Biochemist: The target is a DUF3303 domain-containing protein from an Acidimicrobiia bacterium, with this sequence: MAETTEFLIVAPILPGKREAWHRMMREVTGPRYEEWADHHRRMGVSREVVWEQRLPGMDLAIVAIDGVDPEAILDKMTVSDHPFDIWFRDTIVSVTGYLETAPDEIPAPTLVGKFEARTQQ

The starting binder is a nanobody: QVKLEESGGGLVQAGGSLRLSCAASGRTDDIILMGWFRQTPGKERELVAAITIINGVTHYADSVKGRFTISRDNAKSTVYLQMNSLKPEDTAVYYCAALTFPNLDLYWGPGTQVTVSS

Computed backbone of the complex, before any changes:
């Protein structure tokens, strides 16, 4: 059985971009769902869950991703020339501060929490 | 439960600097974001700066960009706010905040007073 790893991406939703963020999510969960599903297959992602958390003065996107190789997934997202992936990446960059807030580095994700069901044999 | 304690506040003259610290204790493994908010009497708390714990993404209010820097230590349980070029309008109670996942609980510290005299 292939092991998957869950990892999180947490990024602010930029001021004034909340509507564009919702529009992107409606597109991929609605009319463009099959393209989004194909995107996941090509990236090696088996599950993606997206939360929005509102805080005083900011909104956060929280994305939980299950895949077999988190570094490979992020690398593929960065370099893909597939038209859907270009649109999706460009839209994410435009509505979040992901690339604007780490000028010296784009860090690999760090596991901040792990649950393993070890009590059943 | 997460407990937050701020330190480093005080009185400083305009143009001066202060460094705030916030130490998190308790169940800190679930923290995905820490940040600083401030409040003057009669107004709502407003964001100052935040940093995501996983990927180190920072976010600043426009009023403090270029003057304030948020950072964290290697243990990931303490965050700092370096405040430079302080102005009287920066006078406020500064609160540390931490957001946990997956419960999405927001924890607040008791606050530390920063007073900038002209």
């Amino acid at each position: 059985m292939a092991e998957t790893t869950e990892f999180l991406i947490v990024a602010p939703i930029l001021p004034g971009k909340r509507e564009a963020w919702h529009r992107m999510m409606r597109e991929v969960t609605g009319p463009r769902y099959e393209e989004w599903a194909d995107h996941h297959r090509r990236m090696g992602v088996s599950r993606e869950v997206v939360w929005e958390q509102r805080l005083p003065g900011m909104d956060l996107a929280i994305v939980a991703i299950d895949g077999v190789d988190p570094e490979a997934i992020l690398d593929k997202m960065t370099v893909s020339d597939h038209p859907f992936d270009i649109w999706f990446r460009d839209t994410i960059v435009s509505v979040t501060g992901y690339l604007e807030t780490a000028p010296d580095e784009i860090p690999a994700p760090t596991l901040v929490g792990k649950f393993e069901a070890r009590t059943q044999q | 439960q997460v407990k937050l304690e701020e330190s480093g506040g005080g009185l400083v003259q305009a143009g001066g600097s202060l460094r705030l610290s916030c130490a998190a204790s308790g169940r800190t493994d679930d923290i995905i974001l820490m940040g600083w908010f401030r409040q003057t009497p009669g107004k709502e708390r407003e964001l100052v700066a935040a940093i995501t714990i996983i990927n180190g993404v920072t976010h600043y209010a426009d009023s403090v960009k270029g003057r304030f820097t948020i950072s964290r230590d290697n243990a990931k349980s303490t965050v700092y706010l370096q405040m430079n070029s302080l102005k009287p309008e920066d006078t406020a109670v500064y609160y540390c905040a931490a957001l946990t996942f997956p419960n999405l609980d927001l924890y607040w510290g008791p606050g530390t007073q920063v007073t900038v005299s002209s």

Where do they meet?

Structural biologist: On a largely hydrophobic surface, including the target's strand residues Leu8, Val10, Trp51, Gln53, Leu55, Met58, Leu60 and Ile62, and loop residues Pro56 and Gly57. Numbering is sequential along each chain, not an antibody scheme. All structures and binding effects here are computed, not measured. Each mutant is compared with the reference, the best design so far.

Biochemist: The binder's Ile53 to Pro, in CDR2: keep or toss?

Structural biologist: Either; predicted binding is about the same. Neither residue makes a steady target contact, and the loop apparently tolerates proline's rigidity. The reference keeps Ile53.

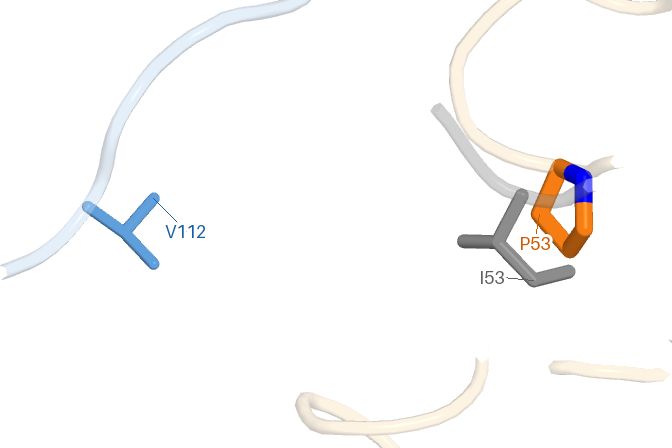
Ile53 to Pro near the target's Val112, with the old side chain gray, the new one orange and target residues blue. Only one of the repeated predictions is pictured each time, with dashes for its possible hydrogen bonds; a bond that most other predictions lack is treated as absent in the text.

Biochemist: Does Leu104 to Arg, in CDR3, leave affinity intact?

Structural biologist: Predicted affinity actually increases. Leucine only grazes the target's Gln53 and Ile62, whereas arginine packs against Gln53 and hydrogen-bonds to it, so its reach and polar tip probably help. The pose shifts, and the binder's Leu33 gains contact with the target's Met58. This becomes the reference.

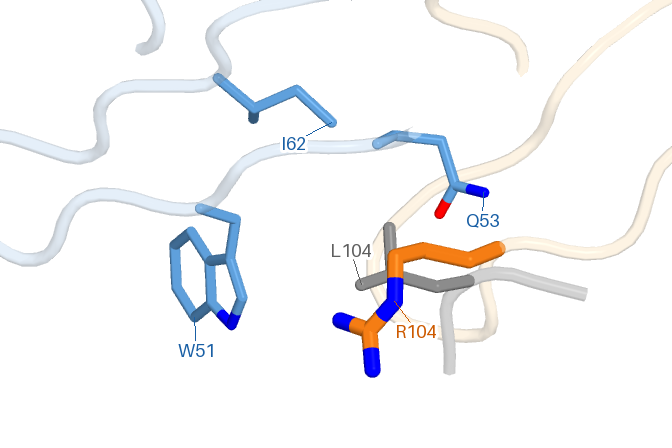
Leu104 to Arg, with the target's Trp51, Gln53 and Ile62.

Biochemist: Which way, if any, would Gly56 to Trp in CDR2 move binding?

Structural biologist: It stays put in the prediction. Glycine's backbone hydrogen bond to the target's Ala102 goes, and tryptophan finds no lasting partner. The binder's Leu33 also loses the target's Met58, and Thr52 its hydrogen bond to the target's Val10, at little apparent cost. Gly56 stays.

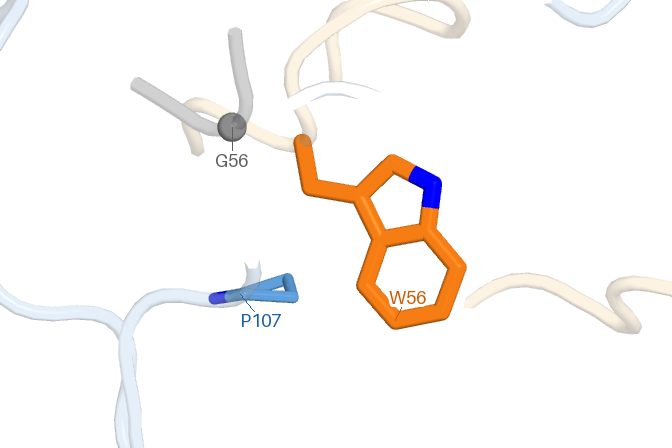
Gly56 to Trp, with the target's Pro107.

Biochemist: What happens when the binder carries Phe101 to Arg, in CDR3?

Structural biologist: Predicted binding deteriorates sharply. Phenylalanine rests against the target's Leu8, Trp51 and Ile62, while the mutant cannot be placed with confidence. That greasy patch probably suits a ring much better than a charge, so the change is dropped.

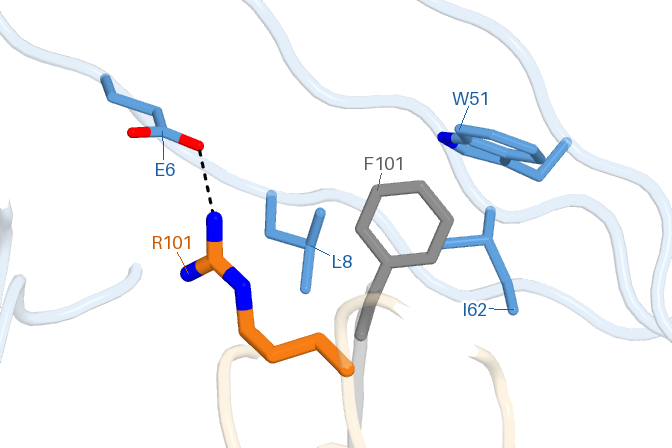
Phe101 to Arg, with the target's Glu6, Leu8, Trp51 and Ile62.

Biochemist: Tell me if Thr58 to Lys, in CDR2, compromises binding.

Structural biologist: No, predicted binding is intact. Threonine has a backbone hydrogen bond to the target's Glu100 and touches Ala102; lysine holds neither. Those contacts seem dispensable, but with no gain, Thr58 remains.

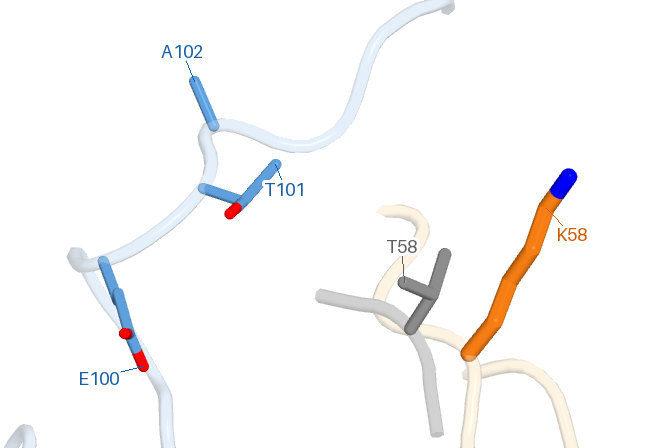
Thr58 to Lys, with the target's Glu100, Thr101 and Ala102.

Biochemist: Val57 to Ile, also in CDR2: keep or toss?

Structural biologist: Either, as modelled binding hardly moves. Both residues touch the target's Pro12 and Tyr98, and isoleucine trades Gly97 for Ala11. It looks like an even exchange between similar branched side chains. The reference keeps valine.

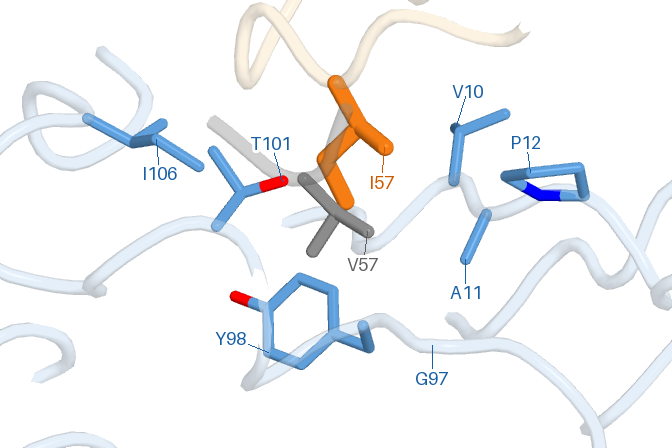
Val57 to Ile, with target residues including Ala11, Pro12, Gly97 and Tyr98.

Biochemist: Does Asn55 to Gly, in the same loop, leave affinity intact?

Structural biologist: Yes, according to the prediction. Asparagine's hydrogen bond to the backbone of the target's Val10 disappears, and glycine merely brushes Pro107. The pose shifts, costing the binder's Thr52 its own bond to Val10 and Leu99 its contact with the target's Leu55. These bonds appear to matter little. Asn55 stays.

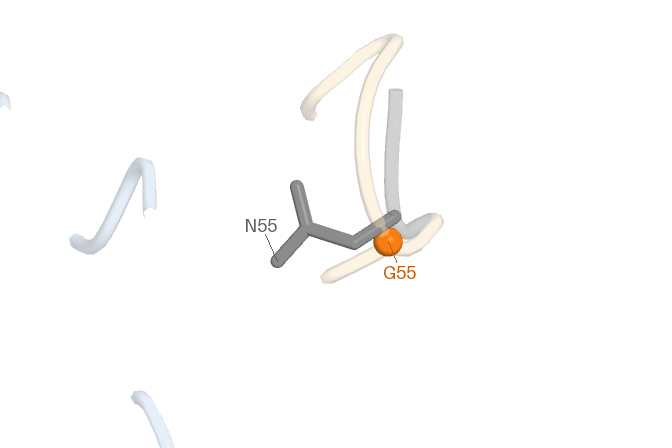
Asn55 to Gly, with the old binder laid onto the new pose and no target residue close enough to draw.

Biochemist: In what direction would Leu99 to Arg, in CDR3, move binding?

Structural biologist: Steeply downward, as modelled. Leucine lies against the target's Gln53 and Leu55; with arginine, no reliable arrangement emerges. A long, charged side chain may fit this spot poorly. We keep leucine.

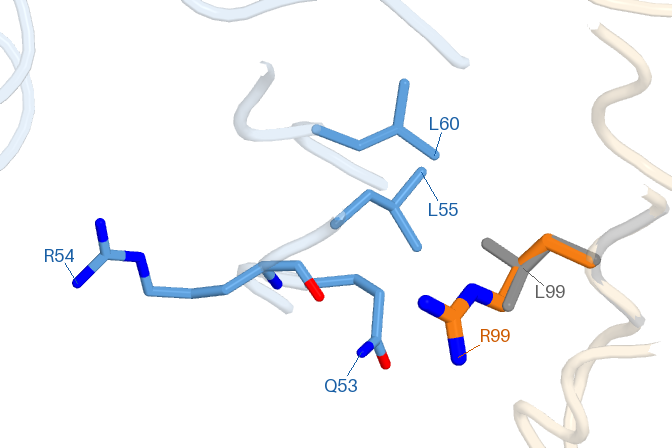
Leu99 to Arg, laid onto the earlier design's pose, with the target's Gln53, Arg54, Leu55 and Leu60.

Biochemist: What happens with Phe101 to Val?

Structural biologist: Binding is predicted to deteriorate badly. The ring's packing on the target's Leu8, Trp51 and Ile62 gives way to an uncertain pose. Being hydrophobic is apparently not enough, and valine is probably too small to span the patch. Phe101 remains.

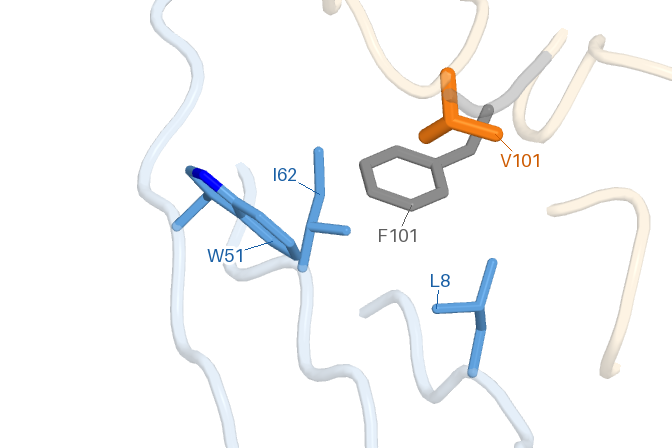
Phe101 to Val, with the target's Leu8, Trp51 and Ile62.

Biochemist: Tell me if Thr52 to Ile, in CDR2, compromises binding.

Structural biologist: It doesn't; it strengthens predicted binding. Threonine touches the target's Val10 and hydrogen-bonds to its backbone. Isoleucine gives up that bond but covers both Val10 and Ala11, suggesting that this stretch prefers nonpolar packing.

The pose shifts too, which may contribute. The binder's Ile54 gains the target's Val10 and a backbone hydrogen bond to Thr110, and the binder's Asn55 reaches Pro107. Meanwhile the binder's Ile32, Val57 and Leu99 lose the target's Val10, Pro12 and Leu55, respectively. This is the new reference.

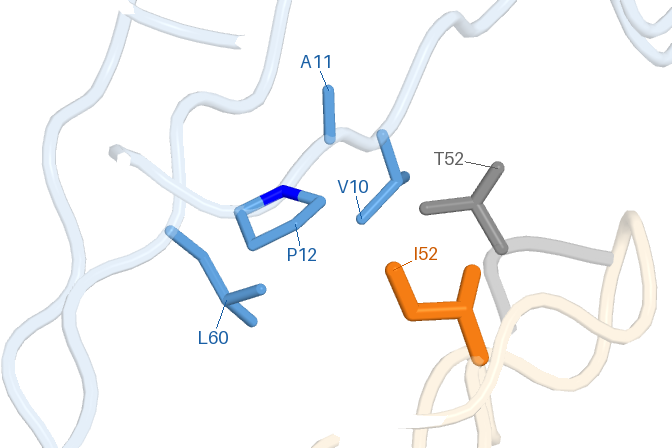
Thr52 to Ile, with the target's Val10, Ala11, Pro12 and Leu60.

Biochemist: Asn55 to Ser: keep or toss?

Structural biologist: Either; computed binding is essentially unaffected. Serine retains neither the hydrogen bond to the target's Val10 nor the packing on Pro107, and the binder's Ile54 lets go of Val10 and Thr110. As with glycine, asparagine seems optional, though the reference retains it.

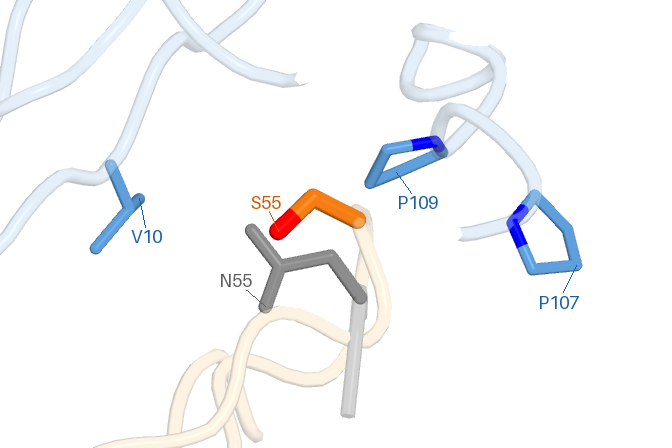
Asn55 to Ser, with the target's Val10, Pro107 and Pro109.

Biochemist: Does Arg104 to Ala leave affinity intact?

Structural biologist: No, predicted affinity drops a long way. In the current reference, arginine packs against the target's Trp51, while alanine scarcely reaches Gln53. Other contacts rearrange, and the binder's Ile54 loses its bond to the target's Thr110. Since leucine also trails arginine, reach probably matters here. Arg104 stays.

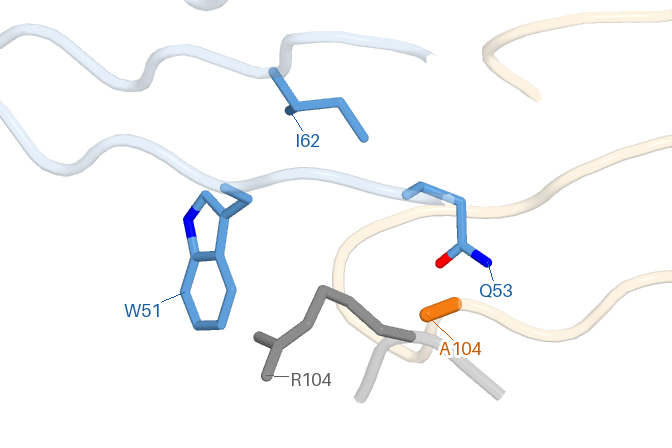
Arg104 to Ala, with the target's Trp51, Gln53 and Ile62.

Biochemist: Which way would Leu99 to Met move binding?

Structural biologist: Far downward, in the prediction. Methionine keeps leucine's contact with the target's Gln53 and even adds Leu60, so the contacts don't explain the loss. With arginine also faring badly, leucine's compact, branched shape may be what counts. The change is dropped.

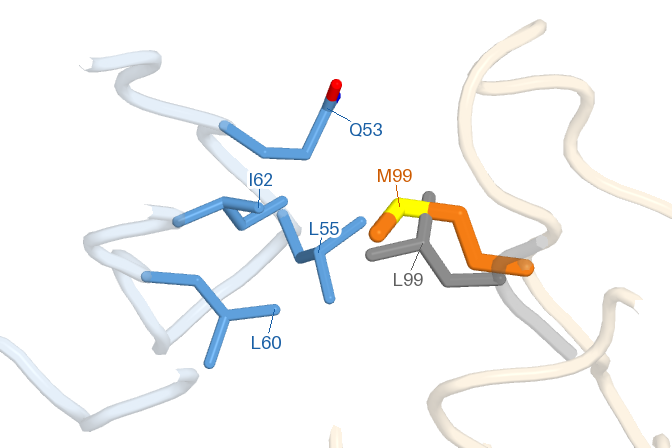
Leu99 to Met, with the target's Gln53, Leu55, Leu60 and Ile62.

Biochemist: What happens when the binder carries Phe101 to Tyr?

Structural biologist: Predicted binding improves. The ring still packs on the target's Leu8, Trp51 and Ile62, and tyrosine adds a hydrogen bond to Glu6. Its hydroxyl probably earns the gain by finding a polar partner without sacrificing packing. The binder's Arg104 also picks up the target's Ile62. This becomes the reference.

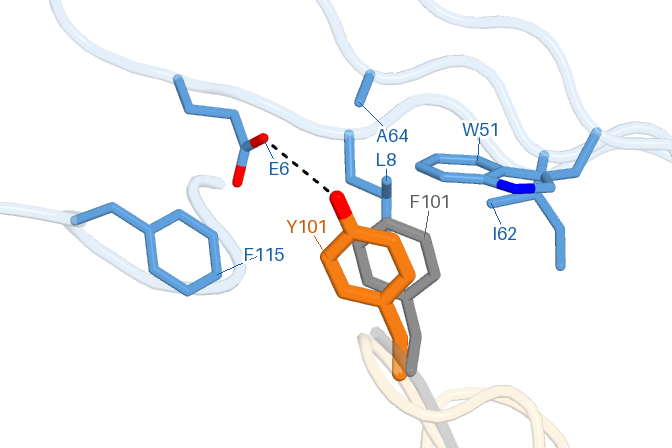
Phe101 to Tyr, with target residues including Glu6, Leu8, Trp51 and Ile62.

Biochemist: Tell me if Tyr101 to Ser compromises binding.

Structural biologist: Yes, severely, by the prediction. Tyrosine engages the target's Glu6, Leu8, Trp51 and Ile62, but the serine mutant has no dependable pose. A hydroxyl seems of little use without the ring to fill the patch and carry it to Glu6. Tyr101 stays.

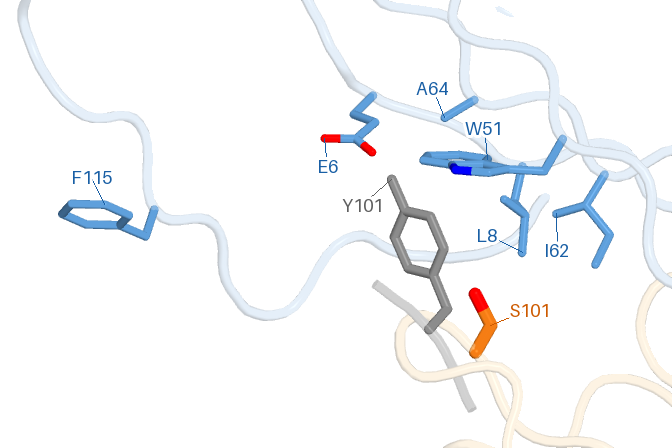
Tyr101 to Ser, with target residues including Glu6, Leu8, Trp51 and Ile62.

Biochemist: Ile32 to Arg, in CDR1: keep or toss?

Structural biologist: Toss; modelled binding is much worse. Isoleucine packs against the target's Ile62, and with arginine the binder's placement becomes uncertain. A bulky charge is probably unwelcome on this nonpolar surface.

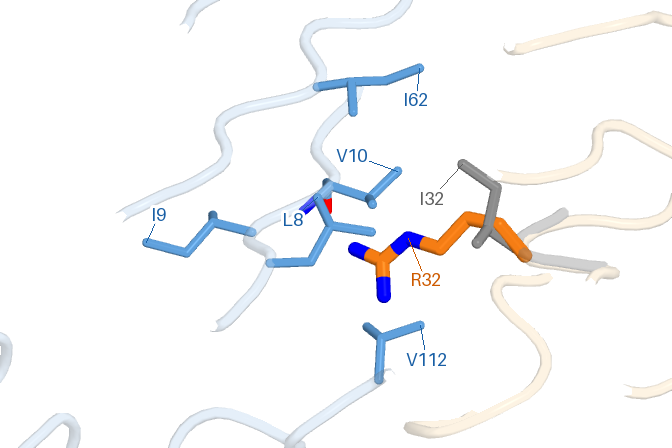
Ile32 to Arg, laid onto the earlier design's pose, with the target's Leu8, Ile9, Val10, Ile62 and Val112.

Biochemist: Which design comes out best overall?

Structural biologist: The one combining Leu104 to Arg, Thr52 to Ile and Phe101 to Tyr. It is predicted to bind far better than the start, though its interface is modelled with only moderate confidence. Its sequence is: QVKLEESGGGLVQAGGSLRLSCAASGRTDDIILMGWFRQTPGKERELVAAIIIINGVTHYADSVKGRFTISRDNAKSTVYLQMNSLKPEDTAVYYCAALTYPNRDLYWGPGTQVTVSS

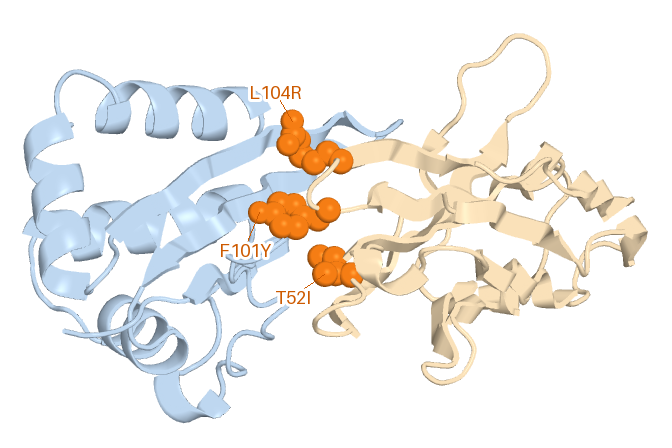
The final complex, with the target pale blue, the binder pale orange and side chains that differ from the start as orange spheres.

Biochemist: So what does this target want from a binder?

Structural biologist: The predictions favor an aromatic ring at binder position 101 over the target's Leu8, Trp51 and Ile62, preferably tyrosine, which also reaches Glu6. They favor a long arginine at 104 against Trp51 and Ile62, leucine at 99 against Gln53, isoleucine at 32 against Ile62, and isoleucine at 52 over Val10 and Ala11.

The binder's Leu33, Phe37, Leu47, Leu106 and Trp108 cover the target's stretch from Leu55 to Leu60, though no mutant tests them. Binder positions 53 and 55 to 58 tolerate the changes tried but gain nothing. The predictions argue against arginine at 32, 99 or 101, small side chains at 101 or 104, and even methionine at 99.